# Designing a nanobody against a fig TF-B3 domain-containing protein

The target is a TF-B3 domain-containing protein from Ficus carica, possibly just one domain of it: MSLILSSKALTGNDLKERFTVPTMWLDENWPEIGYNCKIELKVVHQVTMDIDKCYKFVLSTRDGTYKKPVFECKGWQQFVKDNDLHVDDVVYFGKKEGQNHYTIMVERKYV

The starting binder is a 124-residue nanobody that finds no reliable position on the target: QVQLQESGGGLVQTGGSLRLSCKASGRTSSIYYMAWSRQAPGKQREFVASISAKSGRTYYSGSVKGRFTVSRDNAKETVYLQMNDLKPEDSAVYYCAALEFRRLGRKPVVTEYWGRGTQVTVSS

A model of the two together, with the target as the first chain:
């Protein structure tokens, strides 16, 4: 079974607090969400394939067109810490149809 | 397009060791991770260990950390699971899995492949 993923190279700001979600991600594999909303996403790290050990990312939208959505600090920062993420590491993110969780995968810039 | 063949399972006494092998064949150049999972009767399949094909970075479930070691021989496209200090609760069918990562144009695509499994039985 194949899964198409959206990707982003991590910035310093992504690592410090909230992960800024690229707008292009919202066009493909994302839930319908209005403005000024928060929704909790179940996120499984692909390399573990362990649904029982998932992260909870809170996707938060802002008012209007001025601000990109974010993953709030708590769940995202736990993922950053657990995986020792650095600037320019690439995260891949997506969801298969029929599953109730999202998949995240990391490609390291440095081995 | 990728085939996985496990071997090395068997019967062993508590405290013993086994080494599982998983050979990948077919389109293996795009394999990004290989992993071991296991399933005991009446239980859900659970993650055991994985290894990145590129970096060699490994991940372990808490239940096996310190006892099991995953490794890879890139020349033979084979992943190993060295299982030491085996306990009866380690008894299960062990499955090899591979994650293929390809770019179709600019879209990254991940595909999962699974082997048929090999039985490990640990007697008390």
């Amino acid at each position: 079974m194949s899964l198409i993923l959206s990707s982003k190279a991590l910035t310093g700001n992504d690592l410090k607090e909230r992960f800024t979600v690229p707008t292009m991600w919202l066009d493909e594999n994302w839930p319908e969400i209005g403005y000024n909303c928060k929704i909790e996403l179940k996120v499984v790290h692909q390399v573990t394939m362990d649904i029982d050990k998932c992260y909870k990312f809170v996707l938060s939208t802002r008012d209007g067109t001025y601000k990109k959505p974010v993953f709030e600090c708590k769940g995202w920062q736990q993922f950053v810490k657990d995986n020792d993420l650095h600037v320019d590491d690439v995260v891949y993110f997506g969801k298969k149809e029929g599953q109730n969780h999202y998949t995240i995968m990391v490609e390291r810039k440095y081995v | 397009q990728v085939q996985l063949q496990e071997s090395g399972g068997g019967l062993v006494q508590t405290g013993g060791s086994l080494r599982l092998s998983c050979k990948a064949s077919g389109r293996t150049s795009s394999i990004y991770y290989m992993a071991w999972s296991r399933q005991a009767p009446g239980k859900q399949r659970e993650f055991v260990a994985s290894i990145s094909a590129k970096s060699g970075r490994t991940y372990y479930s808490g239940s096996v950390k310190g006892r099991f070691t995953v490794s890879r021989d890139n020349a033979k496209e084979t992943v190993y699971l060295q299982m030491n200090d085996l306990k009866p609760e380690d008894s299960a069918v062990y499955y090899c899995a591979a994650l293929e990562f390809r770019r179709l144009g600019r879209k990254p695509v991940v595909t999962e492949y699974w082997g048929r499994g090999t039985q490990v039985t640990v007697s008390s």

All structures and outcomes here are computed, not measured. Residues are numbered sequentially along each chain, without an antibody numbering scheme. Every edit is made in the binder, starting from the best design so far, and judged against that design.

1. This design changes tyrosine 32 to arginine in CDR1, arginine 57 to tyrosine in CDR2 and proline 108 to leucine in CDR3, none of which has defined contacts yet. Do the edits weaken or strengthen association with the target? Prediction: They strengthen it greatly, and all are carried forward. Arg32 forms a salt bridge with the target's Glu107 and a hydrogen bond to its Tyr92. Tyr57 lies against the target's Arg108 and hydrogen-bonds to it. Leu108 rests on the target's Tyr92 and pairs backbones with its Leu5, plausibly helped by the amide hydrogen that proline lacks. No edit can be credited alone.

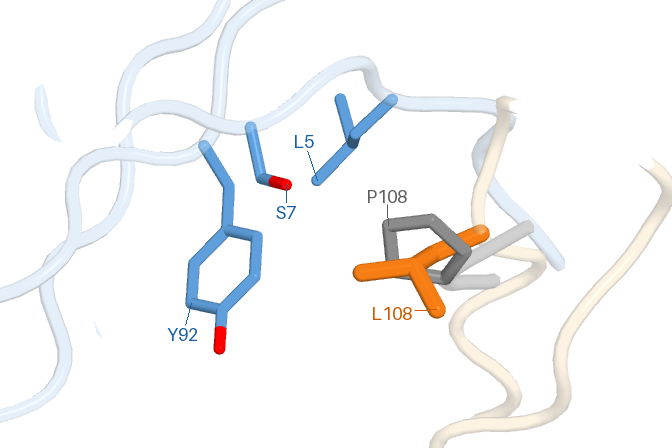
Proline 108 to leucine near the target's Leu5, Ser7 and Tyr92, with the old side chain gray, the new one orange and target residues blue. In every panel, a dashed line is a polar contact in that particular model; the description keeps to bonds found in a majority of the models.

2. Alanine 53 in CDR2 has no lasting contact with the target. Is alanine 53 to glycine an upgrade? Prediction: No, more of a sidegrade, and it is not kept. Glycine makes no lasting contact either, so the lost methyl group seems to matter little.

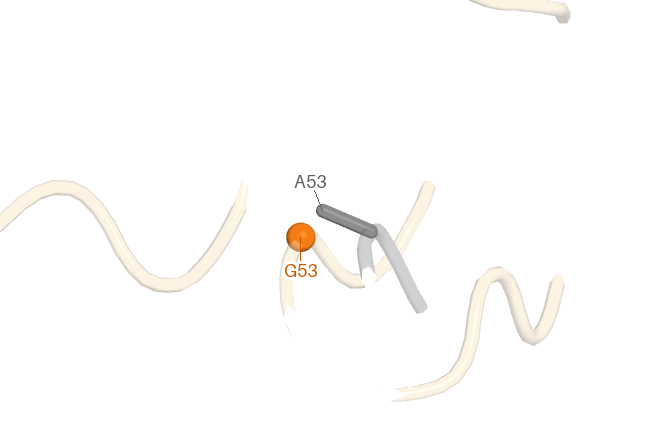
Alanine 53 to glycine, with no target residue close enough to draw.

3. Gly56 in CDR2 grazes the target's Val111, and Leu99 in CDR3 rests on its Thr48. Will glycine 56 to serine and leucine 99 to tyrosine let the binder engage more strongly? Prediction: No, far less strongly, and both are dropped. Ser56 has no stable contact, and Tyr99 meets the target's Val47 instead. The binder's Tyr59 and Glu112 lose their hydrogen bonds to the target's Asp52 and Met49. The bulky ring may disturb this patch, though serine could contribute.

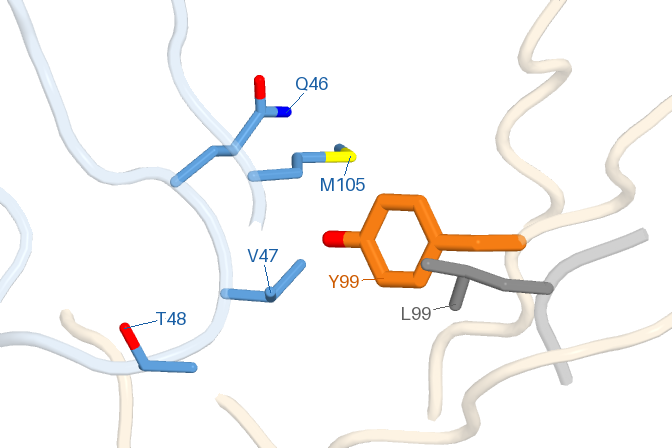
Leucine 99 to tyrosine near the target's Gln46, Val47, Thr48 and Met105.

4. Tyr33 in CDR1 lies against the target's Glu107 and hydrogen-bonds to the backbone of its Val106. Statement: tyrosine 33 to phenylalanine would impair recognition. True? Prediction: Not true; recognition would improve, and the edit is kept. The ring stays against Glu107 while the hydrogen bond disappears. Perhaps that bond does not repay the cost of taking the hydroxyl out of water.

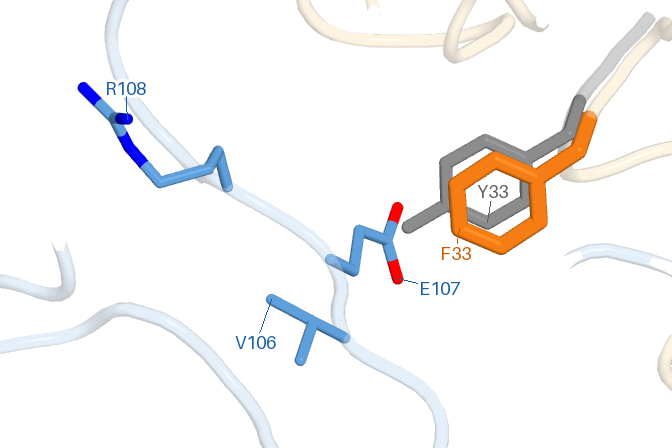
Tyrosine 33 to phenylalanine near the target's Val106, Glu107 and Arg108.

5. Phe33 contacts the target's Glu107, while Glu112 in CDR3 lies against its Thr48 and Met49 and hydrogen-bonds to the Met49 backbone. Do phenylalanine 33 to tyrosine and glutamate 112 to leucine confer improved recognition? Prediction: No, recognition worsens sharply, and neither is kept. The binder no longer settles in a reliable position. Design 1 docks with Tyr33 and differs only at 112, which points to the leucine, probably because its side chain cannot hydrogen-bond.

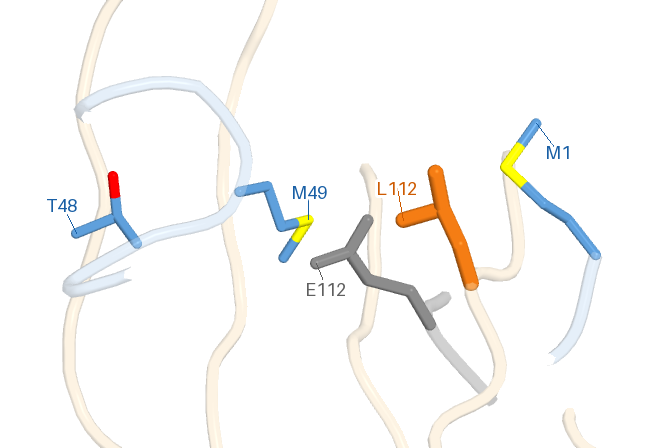
Glutamate 112 to leucine near the target's Met1, Thr48 and Met49.

6. Ala53 still makes no lasting target contact. With Phe33 now present, does alanine 53 to glycine weaken or strengthen the association? Prediction: It does neither, and alanine stays. Glycine again finds no partner, suggesting that this position lies outside the interface.

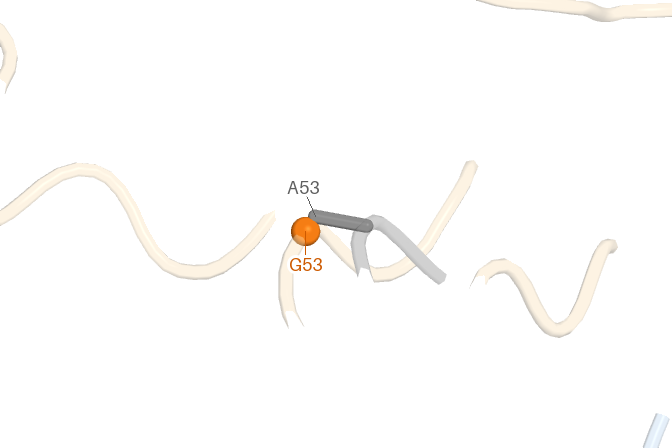
Alanine 53 to glycine, with no target residue within drawing range.

7. Leu99 rests on the target's Thr48. Lys107 in CDR3 lies against the target's Ile4, hydrogen-bonds to its Ser6 and forms a salt bridge with its Asp27. Is leucine 99 to phenylalanine with lysine 107 to glutamate an upgrade? Prediction: No, a large downgrade, and both are dropped. The binder's Glu107 keeps only the Ile4 contact, and Phe99 meets the target's Gln46. The framework's Arg45 also loses its salt bridge to the target's Asp50. Repulsion from Asp27 and crowding at 99 are both plausible causes.

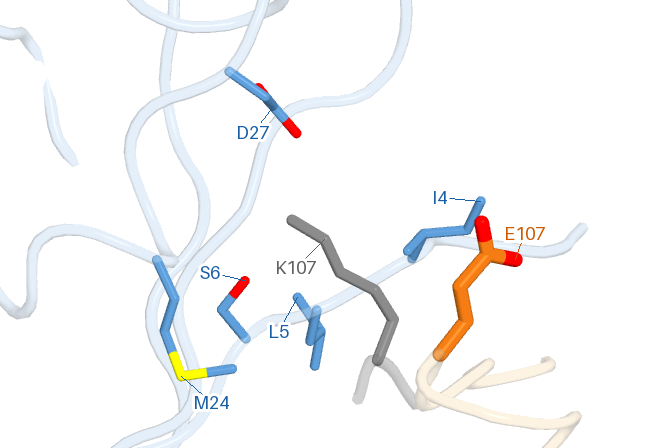
Lysine 107 to glutamate near the target's Ile4, Ser6, Met24 and Asp27.

8. Tyr59 in CDR2 covers the target's His45, Val47 and Asp52 and hydrogen-bonds to Asp52. Will tyrosine 59 to histidine let the binder engage more strongly? Prediction: No, about as strongly, so tyrosine stays. Histidine keeps the His45 contact and the hydrogen bond, so a smaller polar ring appears sufficient.

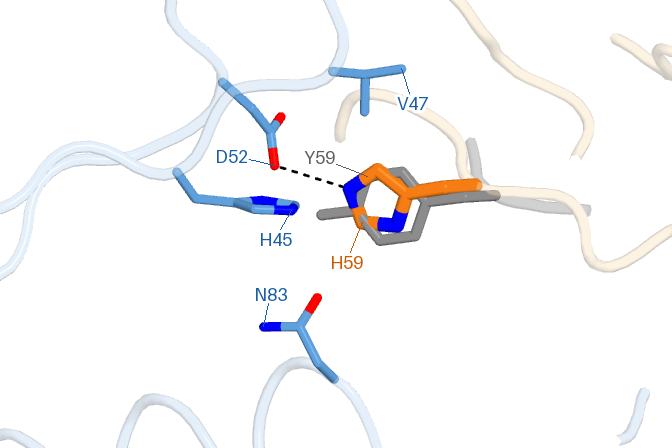
Tyrosine 59 to histidine near the target's His45, Val47, Asp52 and Asn83.

9. Tyr59 holds those same contacts, and Val109 in CDR3 brushes the target's Ser2, Leu3 and Ile4. Statement: tyrosine 59 to asparagine with valine 109 to tyrosine would impair recognition. True? Prediction: True, recognition would be impaired, and neither is kept. Asn59 only grazes the target's Val47, Tyr109 gains nothing over valine, and the binder's Tyr57 loses its hydrogen bond to the target's Arg108. Losing the ring at 59 is a likely cause, though it is not isolated.

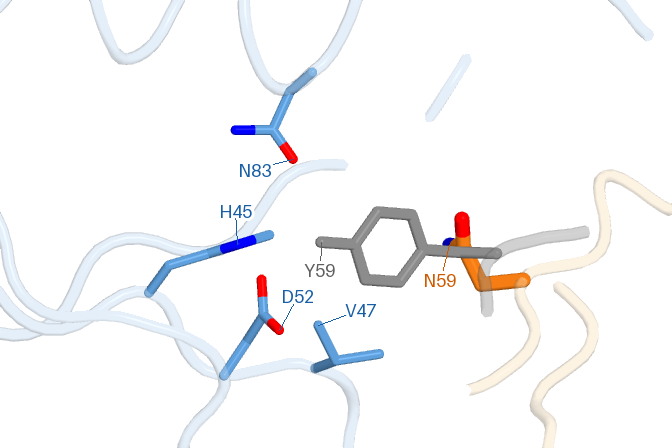
Tyrosine 59 to asparagine near the target's His45, Val47, Asp52 and Asn83.

10. Ser52 in CDR2 skims the target's Glu107, Phe101 in CDR3 rests on its Tyr92, and Val109 brushes its Ser2 to Ile4. Do serine 52 to arginine, phenylalanine 101 to tyrosine and valine 109 to leucine confer improved recognition? Prediction: No, recognition worsens greatly, and all are dropped. Arg52 finds no stable partner, while Tyr101 meets the target's Met105 and Leu109 its Ile4. The binder shifts, and its Arg32 loses the bonds to the target's Tyr92 and Glu107. Added bulk may displace it, but the responsible edit is unclear.

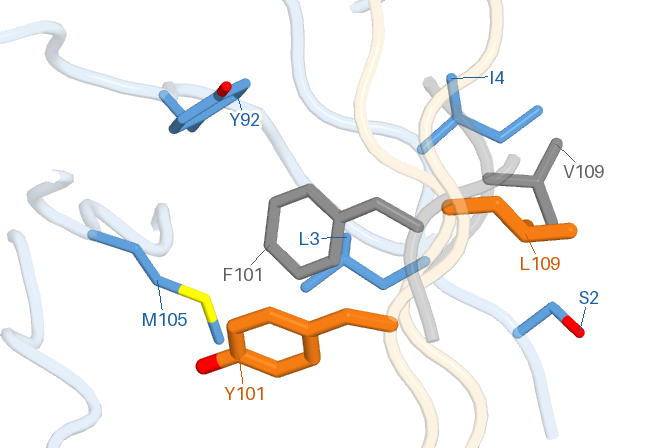
Valine 109 to leucine and phenylalanine 101 to tyrosine near the target's Ser2, Leu3, Ile4, Tyr92 and Met105.

11. Gly56 grazes the target's Val111, and Phe101 rests on its Tyr92. Do glycine 56 to phenylalanine and phenylalanine 101 to tryptophan weaken or strengthen the association? Prediction: They weaken it severely and are discarded. No dependable binding position remains, so there are no contacts to explain the result. Either large ring might fail to fit.

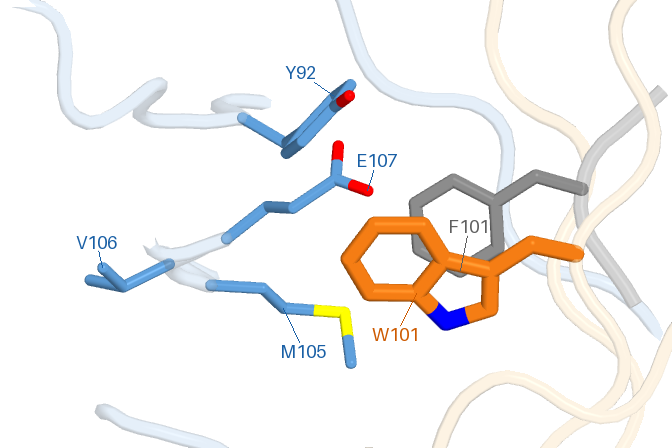
Phenylalanine 101 to tryptophan near the target's Tyr92, Met105, Val106 and Glu107.

12. Tyr57 lies against the target's Arg108 and hydrogen-bonds to it. Is tyrosine 57 to leucine an upgrade? Prediction: No, a large downgrade, so tyrosine stays. Leucine makes no lasting target contact. It probably lacks the reach, flat face and polar tip that suit tyrosine to an arginine partner.

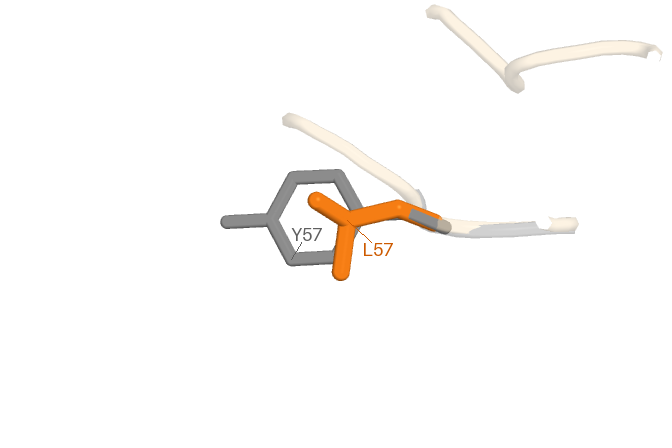
Tyrosine 57 to leucine, with the old binder laid onto the new pose and no target residue close enough to draw.

13. Arg106 in CDR3 leans on the target's Met24. Will arginine 106 to glutamine let the binder engage more strongly? Prediction: No, about as strongly, and arginine stays. Glutamine leans on Met24 too, suggesting that this contact relies on the side chain's carbon stem more than its charge.

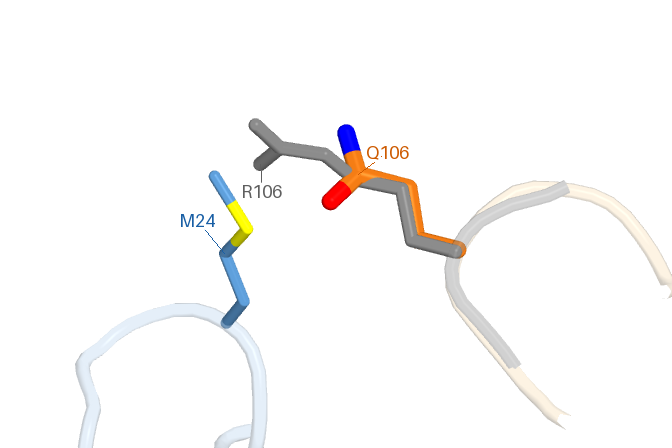
Arginine 106 to glutamine near the target's Met24.

14. In CDR3, Leu104 has no stable target contact and Thr111 just reaches the target's Ser2. Statement: leucine 104 to arginine with threonine 111 to lysine would impair recognition. True? Prediction: Not true; recognition would improve, and both are carried forward. Neither new residue holds a target contact, though the binder's Leu99 now also reaches the target's Met105. The contacts do not clearly explain the gain; the loop may settle differently with charged side chains facing water.

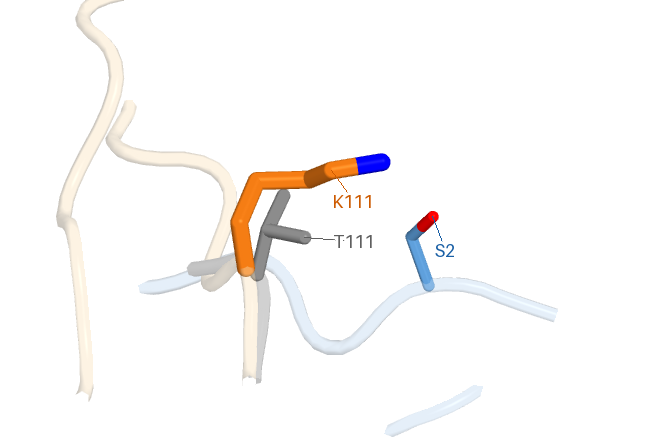
Threonine 111 to lysine near the target's Ser2.

15. Gly56 grazes the target's Val111, Tyr59 covers its His45, Val47 and Asp52, and Leu99 rests on its Thr48 and Met105. Do glycine 56 to leucine, tyrosine 59 to phenylalanine and leucine 99 to alanine confer improved recognition? Prediction: No; recognition is essentially unaffected, and none is kept. Leu56 still grazes Val111, Phe59 retains only Val47, and Ala99 makes faint contact. The binder's Glu112 loses its hydrogen bond, but its Phe33 now reaches Thr48 and Met105, and its Ala35 reaches Thr48. This repacking may offset the losses.

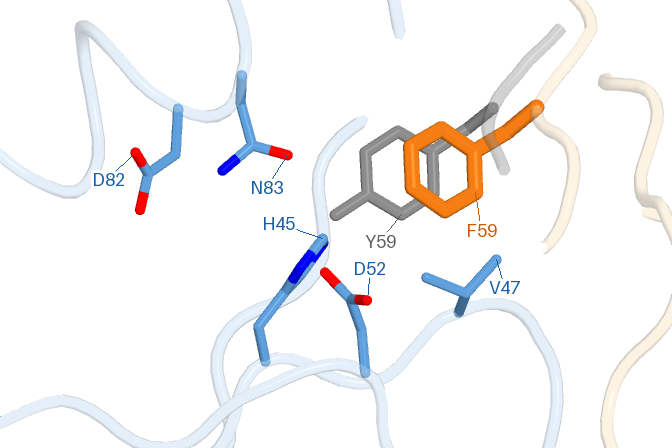
Tyrosine 59 to phenylalanine near the target's His45, Val47, Asp52, Asp82 and Asn83.

16. Tyr57 still lies against the target's Arg108 and hydrogen-bonds to it. Does tyrosine 57 to lysine weaken or strengthen the association? Prediction: It weakens it, so tyrosine stays. Lysine reaches Arg108 but makes no hydrogen bond, and bringing positive charges together probably adds a cost.

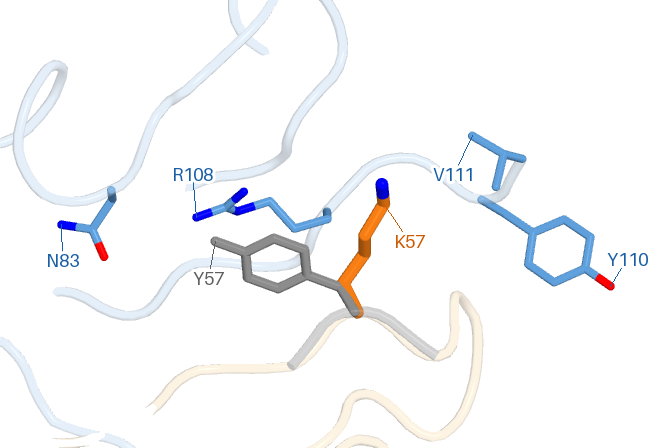
Tyrosine 57 to lysine near the target's Asn83, Arg108, Tyr110 and Val111.

17. Ser52 skims the target's Glu107. Leu108 pairs backbones with the target's Leu5 and rests on its Tyr92, while Val110 in CDR3 pairs backbones with its Leu3 and touches Leu3 and Leu5. Is serine 52 to asparagine with leucine 108 to aspartate and valine 110 to leucine an upgrade? Prediction: No, a downgrade, and all are dropped. Asn52 gains a hydrogen bond to Glu107, and the backbone pairing survives. However, Leu110 trades Leu5 for the target's Met105, the binder's Phe101 also loses Leu5, and its Ser55 loses a hydrogen bond to the target's Arg108 backbone. Aspartate, still against Tyr92, may suit this hydrophobic patch poorly, though the edits cannot be separated.

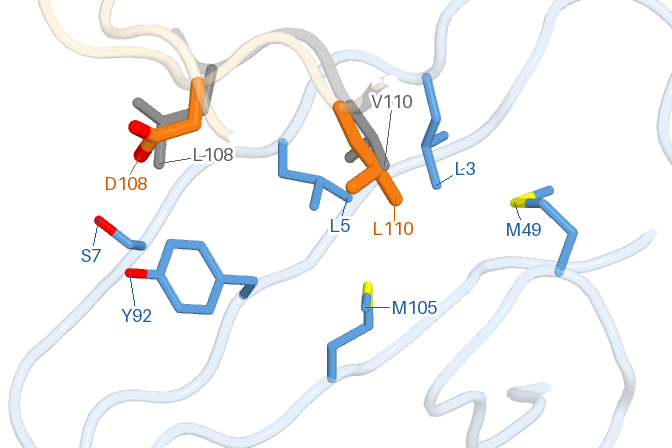
Valine 110 to leucine and leucine 108 to aspartate near the target's Leu3, Leu5, Tyr92 and Met105.

Design 14 is the best overall, with a confidently modelled interface and far better predicted binding than the start. It carries Arg32, Phe33, Tyr57, Arg104, Leu108 and Lys111.

Its sequence is: QVQLQESGGGLVQTGGSLRLSCKASGRTSSIRFMAWSRQAPGKQREFVASISAKSGYTYYSGSVKGRFTVSRDNAKETVYLQMNDLKPEDSAVYYCAALEFRRRGRKLVVKEYWGRGTQVTVSS

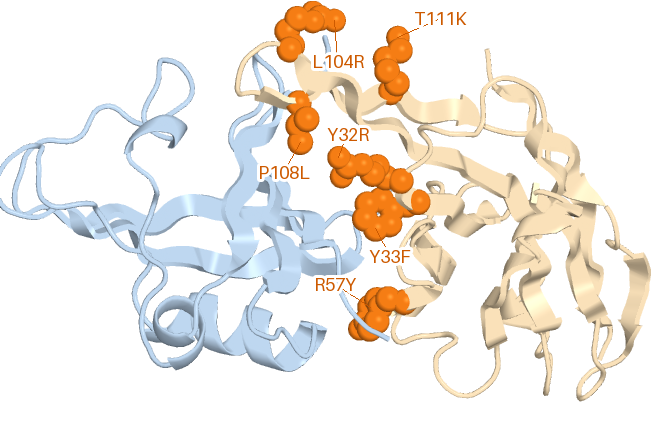
The final complex, with the target pale blue, the binder pale orange and side chains that differ from the start as orange spheres.

The predictions favor a CDR3 that pairs backbones with the target's Leu3 and Leu5 through binder positions 110 and 108. Hydrophobic Leu99, Phe101, Leu108 and Val110 together cover the target's Leu3, Leu5, Thr48, Tyr92 and Met105. Around them, the favored binder sets Arg32, Arg45 and Lys107 against the target's acidic Glu107, Asp50 and Asp27, respectively, and Glu112 against its Met49 backbone. It has phenylalanine at 33, tyrosine at 57 to meet the target's Arg108, and a ring at 59, where histidine serves about as well as tyrosine. Binder positions 53 and 106 tolerate the edits tried, and positive residues at 104 and 111 are favored as a pair.

The predictions argue most directly against leucine or lysine at binder position 57 and leucine at 112. Aromatics at 99, larger rings at 101, asparagine at 59 and acids at 107 or 108 also appear in poorer designs, though always alongside other edits.